# Editing a minibinder against a salmon kininogen domain

A phenylalanine stood out on one β-strand of the target, a kininogen-type cystatin domain from Atlantic salmon (Salmo salar) kininogen. It offered a 71-residue minibinder both a ring to lean on and a backbone to pair with. All structures here were modelled, and the effects on binding were estimated from them without any experimental test.

Target sequence: VESEDLKDPLTYSITRFNADSDSSHHFILNSVGFATRQVVAGFRYRLMFDMRKSNCSKADHKELNDECHPDPDVELAHCNSTVDVAPWRHETAEANVECAPGPLD

Starting binder: GPYDYPEETYFNVIIIDKNGEKETFMVKVPSKDMPDEDKEFTFKLKSGETATVKLKELMKNKSGRLVVTLQ

Predicted structure:
């Protein structure tokens, strides 16, 4: 099972959401749903996932890190994103993320 | 693209073992395998238990996320 293919595109999507979000806290990945990968000039990922509010406030944390855990005040968002990457460039990918309140499903 | 058909499709399988412990697996399915609904995927848990699902079961869940509870 190839669990690592989606790590980077999910990180790009979640980082984009958190950067654009009005929430006082960073959101973290909750679960992954449907996803696809298409070859273009690079790869194009289409991802369905949900996130949950983390205990990392944006005031105390500039970026997510692996110390951020689920907040006791549960808040979920489900998202669809498209992420274009050029693996040979190792640059910031273009991510377009659309989200709504609530879990995936 | 004219079909918007990807080269690969990913599904999320969450397996809950008989002790209630969850493990998540990401299944990568090449486009050429999508018509084979009986194609099987076997997951080996940390416990040593195994679980097998068919592609048609993955495809039934519209979110692409399938939860399997072992007995």
């Amino acid at each position: 099972v190839e669990s690592e293919d989606l790590k980077d595109p999910l990180t790009y999507s979640i980082t984009r959401f958190n950067a654009d979000s009005d929430s006082s806290h960073h959101f973290i990945l909750n679960s992954v749903g449907f996803a696809t990968r298409q070859v273009v000039a690079g790869f194009r990922y289409r991802l369905m996932f949900d996130m949950r509010k983390s205990n990392c406030s944006k005031a105390d944390h500039k970026e997510l890190n692996d110390e951020c855990h689920p907040d006791p005040d549960v808040e979920l968002a489900h998202c669809n994103s498209t992420v274009d990457v050029a693996p040979w460039r190792h640059e910031t990918a273009e991510a377009n993320v659309e989200c709504a309140p609530g879990p995936l499903d | 693209g004219p079909y918007d058909y990807p080269e690969e499709t990913y599904f999320n399988v969450i397996i809950i073992d008989k002790n209630g412990e969850k493990e998540t697996f990401m299944v990568k399915v090449p486009s050429k395998d999508m018509p084979d609904e009986d194609k099987e995927f076997t997951f080996k848990l940390k416990s040593g238990e195994t679980a097998t699902v068919k592609l048609k079961e993955l495809m039934k869940n519209k979110s692409g996320r399938l939860v399997v509870t072992l007995q």

That residue, target Phe34, touched Thr9 and Phe11 on the binder's first strand, which paired with target Ala35 and Arg37. Below, residues belong to the binder unless marked as the target's.

## Aspartate in place of Glu7, valine in place of Thr9, tyrosine in place of Phe11

Computed binding went up sharply, making this the best design so far. Asp7 kept the backbone pairing with target Arg37 and added a hydrogen bond to the backbone of target Val39, perhaps helped by its shorter reach. Val9 and Tyr11 still lay against target Phe34, with valine offering a less polar surface than threonine. All three first-strand edits were carried forward, their separate contributions unknown.

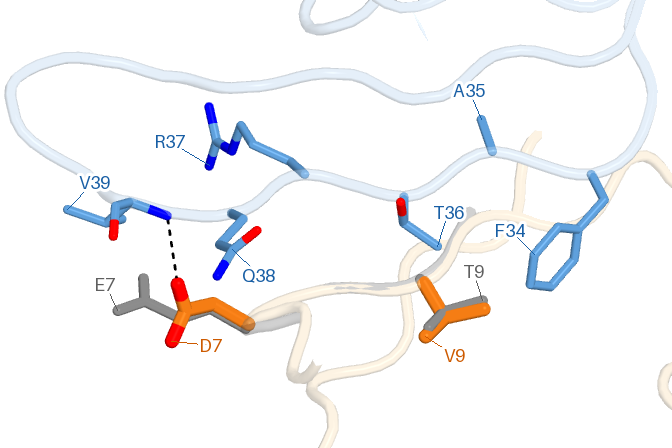
Asp7 and Val9 beside target Phe34 to Val39, with old side chains gray, new ones orange and target residues blue. Throughout, dashed lines are the polar contacts of just the one model drawn; the discussion ignores those that don't recur across predictions.

## Valine in place of Phe43, proline in place of Lys62

Computed binding probably went down, and the pair was dropped. On the third strand, the smaller valine nearly lost phenylalanine's contact with target Val1. Loop position 62 only grazed target Phe34 and Met48 with either side chain, but nearby Arg65 lost its salt bridge to target Asp50.

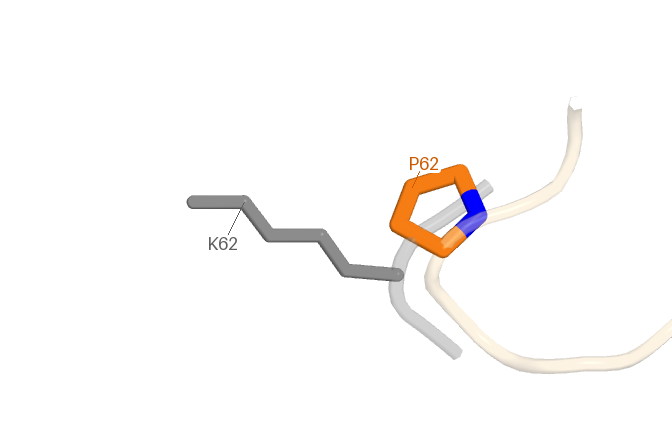
Proline in place of Lys62, with no target residue near enough to draw.

## Proline in place of Tyr3, leucine in place of Tyr5, proline in place of Lys62

These loop edits were predicted to be tolerated, with no gain, and were not kept. Position 3 gave up a faint contact with target Gln38, while Leu5 gained a backbone hydrogen bond to it. Arg65 again lost its bridge to target Asp50, suggesting that this bridge was dispensable.

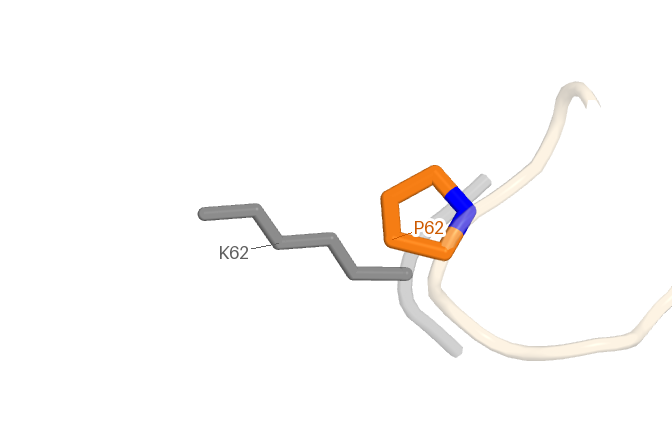
The binder loop with proline in place of Lys62.

## Tryptophan in place of Tyr3, glutamine in place of Pro6, tyrosine in place of Asp7

This design was predicted to bind worse than the best so far. Tyr7 rested against target Gln38 but lacked aspartate's hydrogen bonds to target Arg37 and Val39. Gln6 lost proline's contact with target Thr36, and Trp3 found no lasting partner. The end of the paired strand may have loosened.

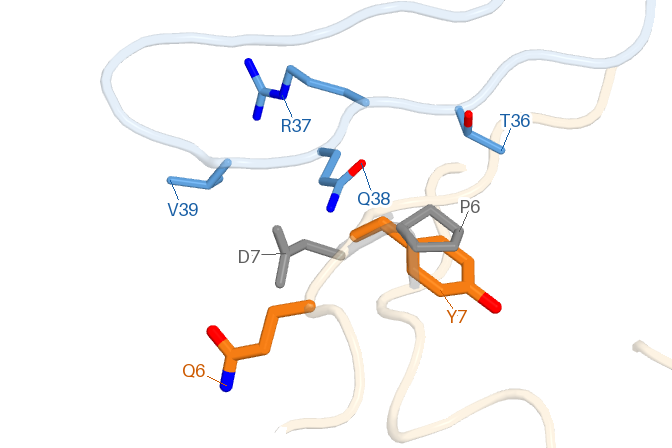
Tyrosine in place of Asp7 and glutamine in place of Pro6, beside target Thr36 to Val39.

## Proline in place of Tyr3, isoleucine in place of Glu8, phenylalanine in place of Tyr11

Computed binding held about level, and nothing was carried forward. Ile8 traded a salt bridge with target Arg37 for packing against it and preserved their backbone pairing. It also removed a negative charge near target Asp5, which may have compensated. Either ring at position 11 contacted target Phe34, so the hydroxyl seemed unimportant.

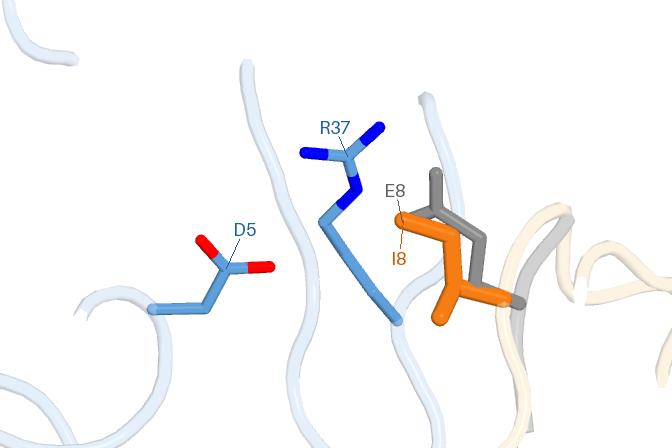
Isoleucine in place of Glu8, with target Asp5 and Arg37.

## Proline in place of Tyr3, phenylalanine in place of Met26, proline in place of Glu40

The combination was predicted to be damaging. On the second strand, Phe26 retained methionine's contacts with target Ser3, Leu6 and Val32 and also reached target Val1 and Glu2, so its contacts did not explain the decline. Position 40 lay outside the interface, but proline lacks a backbone NH and may have disturbed the third strand.

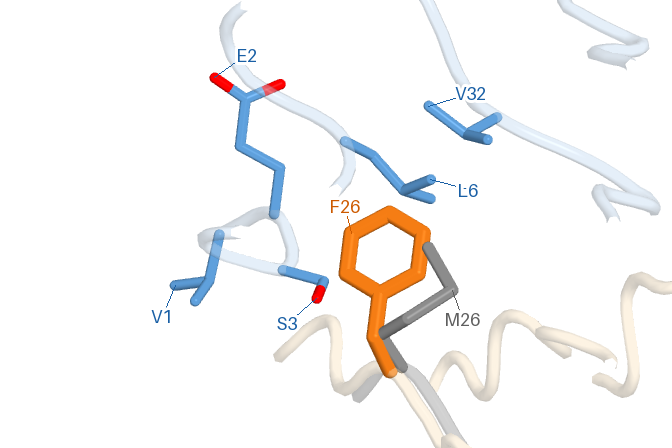
Phenylalanine in place of Met26, among target Val1, Glu2, Ser3, Leu6 and Val32.

## Tyrosine in place of Asp4, histidine in place of Asp7, aspartate in place of Ser63

Computed binding went down steeply, and the binder could no longer be placed reliably. Asp7 and Ser63 had made backbone hydrogen bonds to target Arg37 and Phe34, respectively, so two anchors may have been disturbed together. Asp63 would also have brought negative charge toward target Asp105.

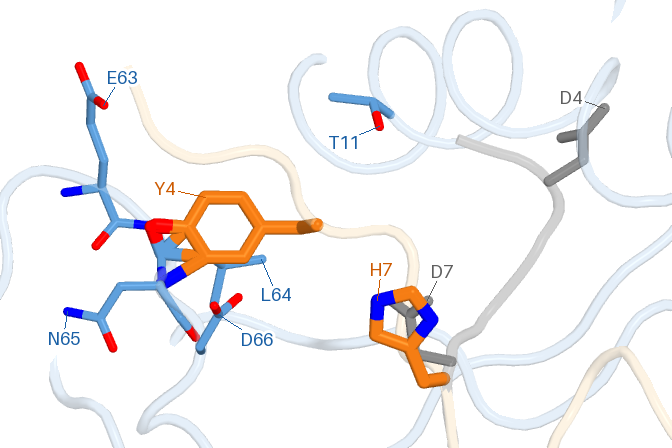
Tyrosine in place of Asp4 and histidine in place of Asp7, with the old binder laid onto the new pose near target Thr11 and Glu63 to Asp66.

## Aspartate in place of Tyr3, isoleucine in place of Asp7

With these edits the binder was predicted to bind worse. Ile7 touched target Thr36 and Gln38 but, like tyrosine earlier, lost the hydrogen bonds to target Arg37 and Val39. Asp3 made no persistent contact. Nonpolar packing appeared a poor substitute for those bonds.

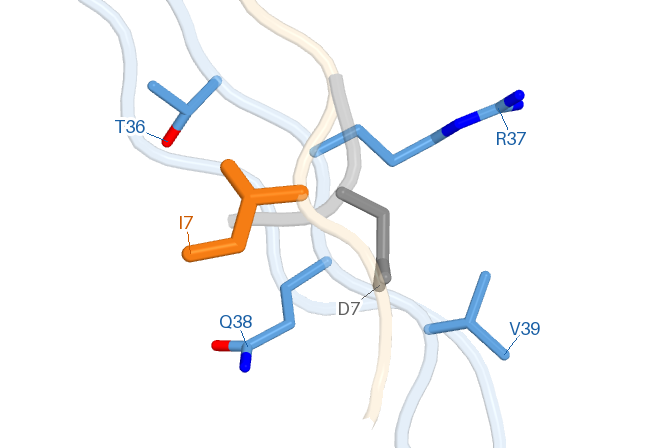
Isoleucine in place of Asp7, beside target Thr36 to Val39.

## Glutamate in place of Val9, tyrosine in place of Phe43

Computed binding went down. Glu9 still met target Phe34, but a carboxylate is costly to strip of water and plausibly suited the ring less than valine had. Tyr43 lost the contact with target Val1, and Arg65 lost a salt bridge to target Asp105, so the cause remained uncertain.

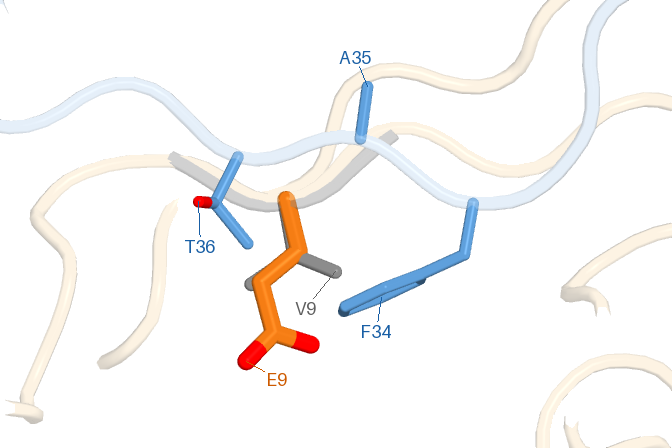
Glutamate in place of Val9, with target Phe34, Ala35 and Thr36.

## Leucine in place of Tyr5, glutamate in place of Lys32, alanine in place of Leu45

This design was predicted to bind slightly better and became the best so far, with all three edits kept. The backbone of Leu5 hydrogen-bonded to target Gln38, which tyrosine had only brushed. That bond had appeared earlier without a net gain, and positions 32 and 45 stayed off the interface, so the contacts gave no clear explanation.

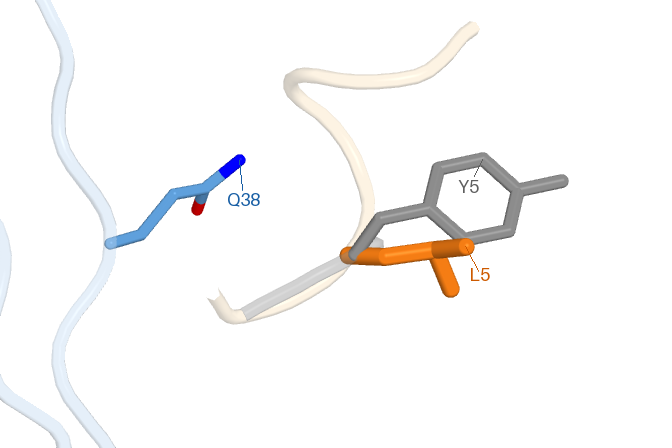
Leucine in place of Tyr5, beside target Gln38.

## Proline in place of Tyr3, serine in place of Thr24

Computed binding was essentially unchanged, and neither edit was retained. Pro3 lost the backbone hydrogen bond that Tyr3 had by then formed with target Gln38. On the second strand, Ser24 settled against target Val1, whereas threonine had skimmed target Glu2. These peripheral changes may have cancelled out.

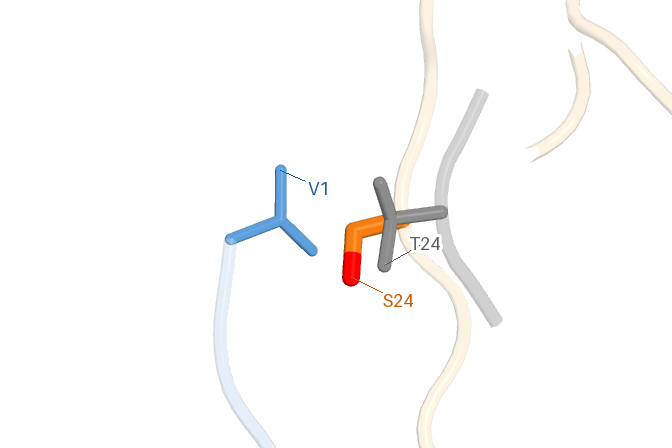
Serine in place of Thr24, beside target Val1.

## Glutamate in place of Tyr10, glutamine in place of Lys28, lysine in place of Arg65

The set was predicted to be severely damaging, leaving no dependable model of the complex. Tyr10 had covered target Leu6, Ala35 and Thr36 and hydrogen-bonded to target Asp5, which also formed a salt bridge with Lys28. The edits removed both partners of that aspartate and put a presumably repulsive charge nearby. Lysine may also have failed to reproduce Arg65's bonds to target Ser31 and Asp50.

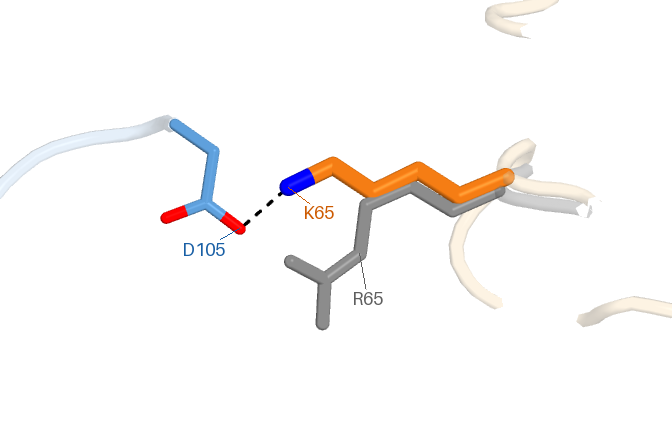
Lysine in place of Arg65 near target Asp105, with the old binder laid onto the new pose.

## Leucine in place of Lys62, histidine in place of Ser63, serine in place of Arg65

This design was predicted to bind far worse. His63 bonded to the backbone of target Asp105 but lost serine's pairing with target Phe34. On the fifth strand, Ser65 seemed too short to replace arginine's contacts with target Ser31, Asp50 and Leu104, and Leu62 found no partner. Together, the losses suggested that this region was a second grip on the target.

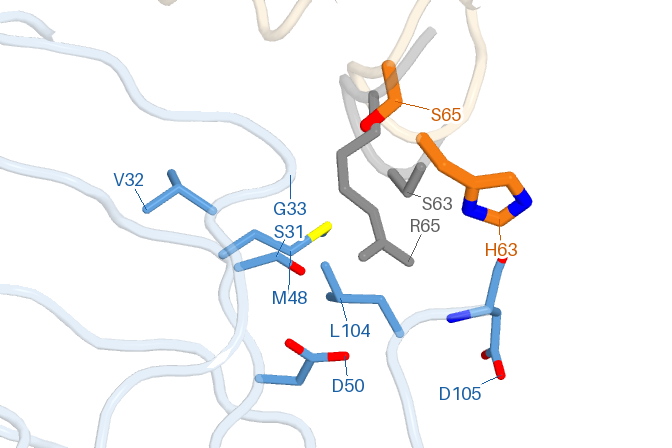
Serine in place of Arg65 and histidine in place of Ser63, near target Ser31, Asp50, Leu104 and Asp105.

## Glycine in place of Ser31, valine in place of Phe43

Computed binding went up slightly, and both edits joined the best design so far. Neither position had a steady hold on the target just before or after the change, so direct contacts did not explain the gain. Elsewhere, Glu8 exchanged its salt bridge with target Arg37 for packing.

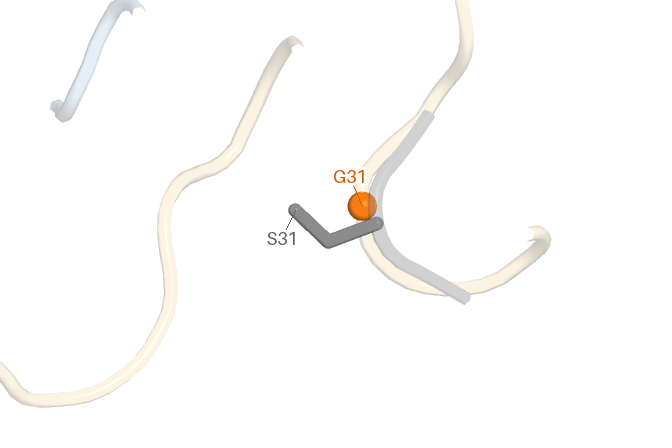
Glycine in place of binder Ser31, with no target residue near enough to draw.

## Leucine in place of Pro2, proline in place of Tyr3, phenylalanine in place of Met26

These edits were predicted to be strongly damaging. The opening loop let go of target Gln38, while Phe26 kept methionine's partners and added a backbone bond to target Glu2. Hydrogen bonds from Asn12 to target Gly33 and from Ser63 to target Asp105 disappeared. The rigid ring may have fitted less well than flexible methionine, although it was never tried alone.

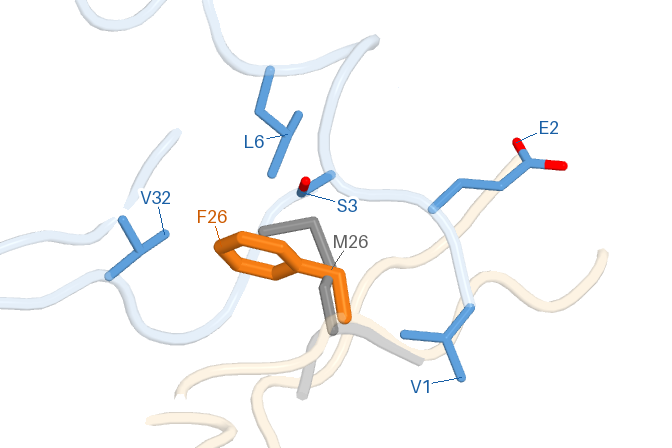
Phenylalanine in place of Met26, with target Val1 to Ser3, Leu6 and Val32.

## Serine in place of Tyr3, serine in place of Glu8, proline in place of Lys62

Here computed binding went down. Ser8 kept the backbone pairing with target Arg37 but no longer packed against it, and Ser3 lost the bond to target Gln38. Pro62 moved against target Phe34 as Ser63 lost its backbone bond to that residue, possibly an unfavorable exchange.

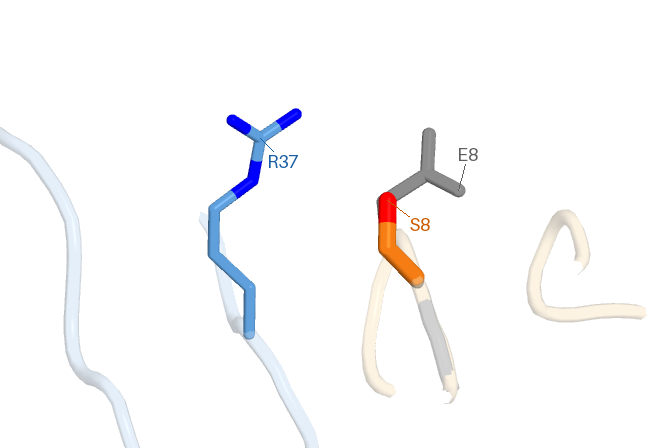
Serine in place of Glu8, beside target Arg37.

## Aspartate in place of Pro2, glutamate in place of Pro6, isoleucine in place of Asp7

The resulting binder was predicted to bind far worse, and its position on the target became uncertain. Pro6 had rested on target Thr36, and Asp7 had bonded to target Arg37 and Val39. Removing two prolines may have freed the loop and compounded the loss of aspartate.

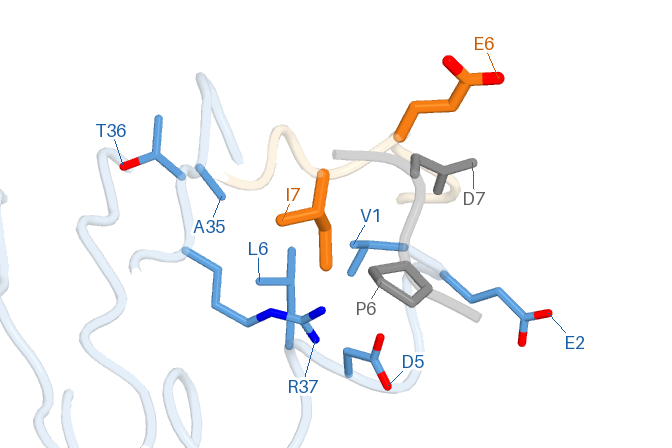
Isoleucine in place of Asp7 and glutamate in place of Pro6, with the old binder laid onto the new pose near target Asp5, Leu6 and Ala35 to Arg37.

## Asparagine in place of Asp36, serine in place of Lys60

The pair was predicted to be tolerated but brought no advantage and was not kept. Loop position 36 and helix position 60 stayed clear of the interface. Asp4 gained a backbone hydrogen bond to target Gln38, while Ser63 lost its bond to target Asp105.

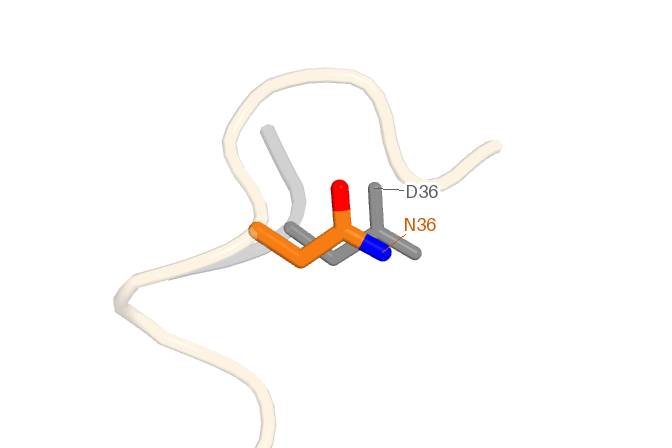
Asparagine in place of Asp36, with no target residue near enough to draw.

## What this target wants from a binder

The best design overall carried Leu5, Asp7, Val9, Tyr11, Gly31, Glu32, Val43 and Ala45. It was predicted to bind far better than the starting binder, with moderate confidence in the modelled interface.

Final binder: GPYDLPDEVYYNVIIIDKNGEKETFMVKVPGEDMPDEDKEFTVKAKSGETATVKLKELMKNKSGRLVVTLQ

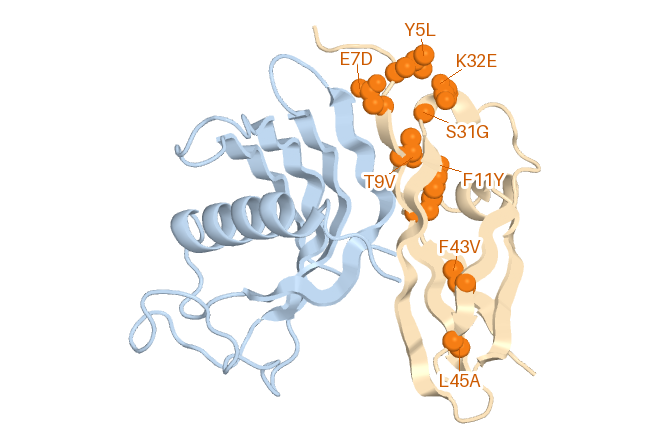
The final complex, with the target pale blue, the binder pale orange and side chains that differ from the start as orange spheres.

The predictions favored a binder strand paired with target Ala35 and Arg37, with a short, hydrogen-bonding aspartate at position 7 beside target Val39. Around target Phe34 they favored a small nonpolar residue at 9 and an aromatic ring at 11. Target Asp5 and Leu6 appeared well served by the ring and hydroxyl of Tyr10, the positive charge of Lys28 and the flexible Met26. A small Ser63 and a long, positive Arg65 supplied the second grip, near target Ser31, Phe34 and Asp105.

Because edits came in groups, these preferences remained inferences. The predictions went against designs with bulky residues at 7, acids at 9, 10 or 63, phenylalanine at 26, or a replacement for Arg65. They were more forgiving at positions 3 and 5, and generally favored preserving the backbone pairing over gaining extra surface contact.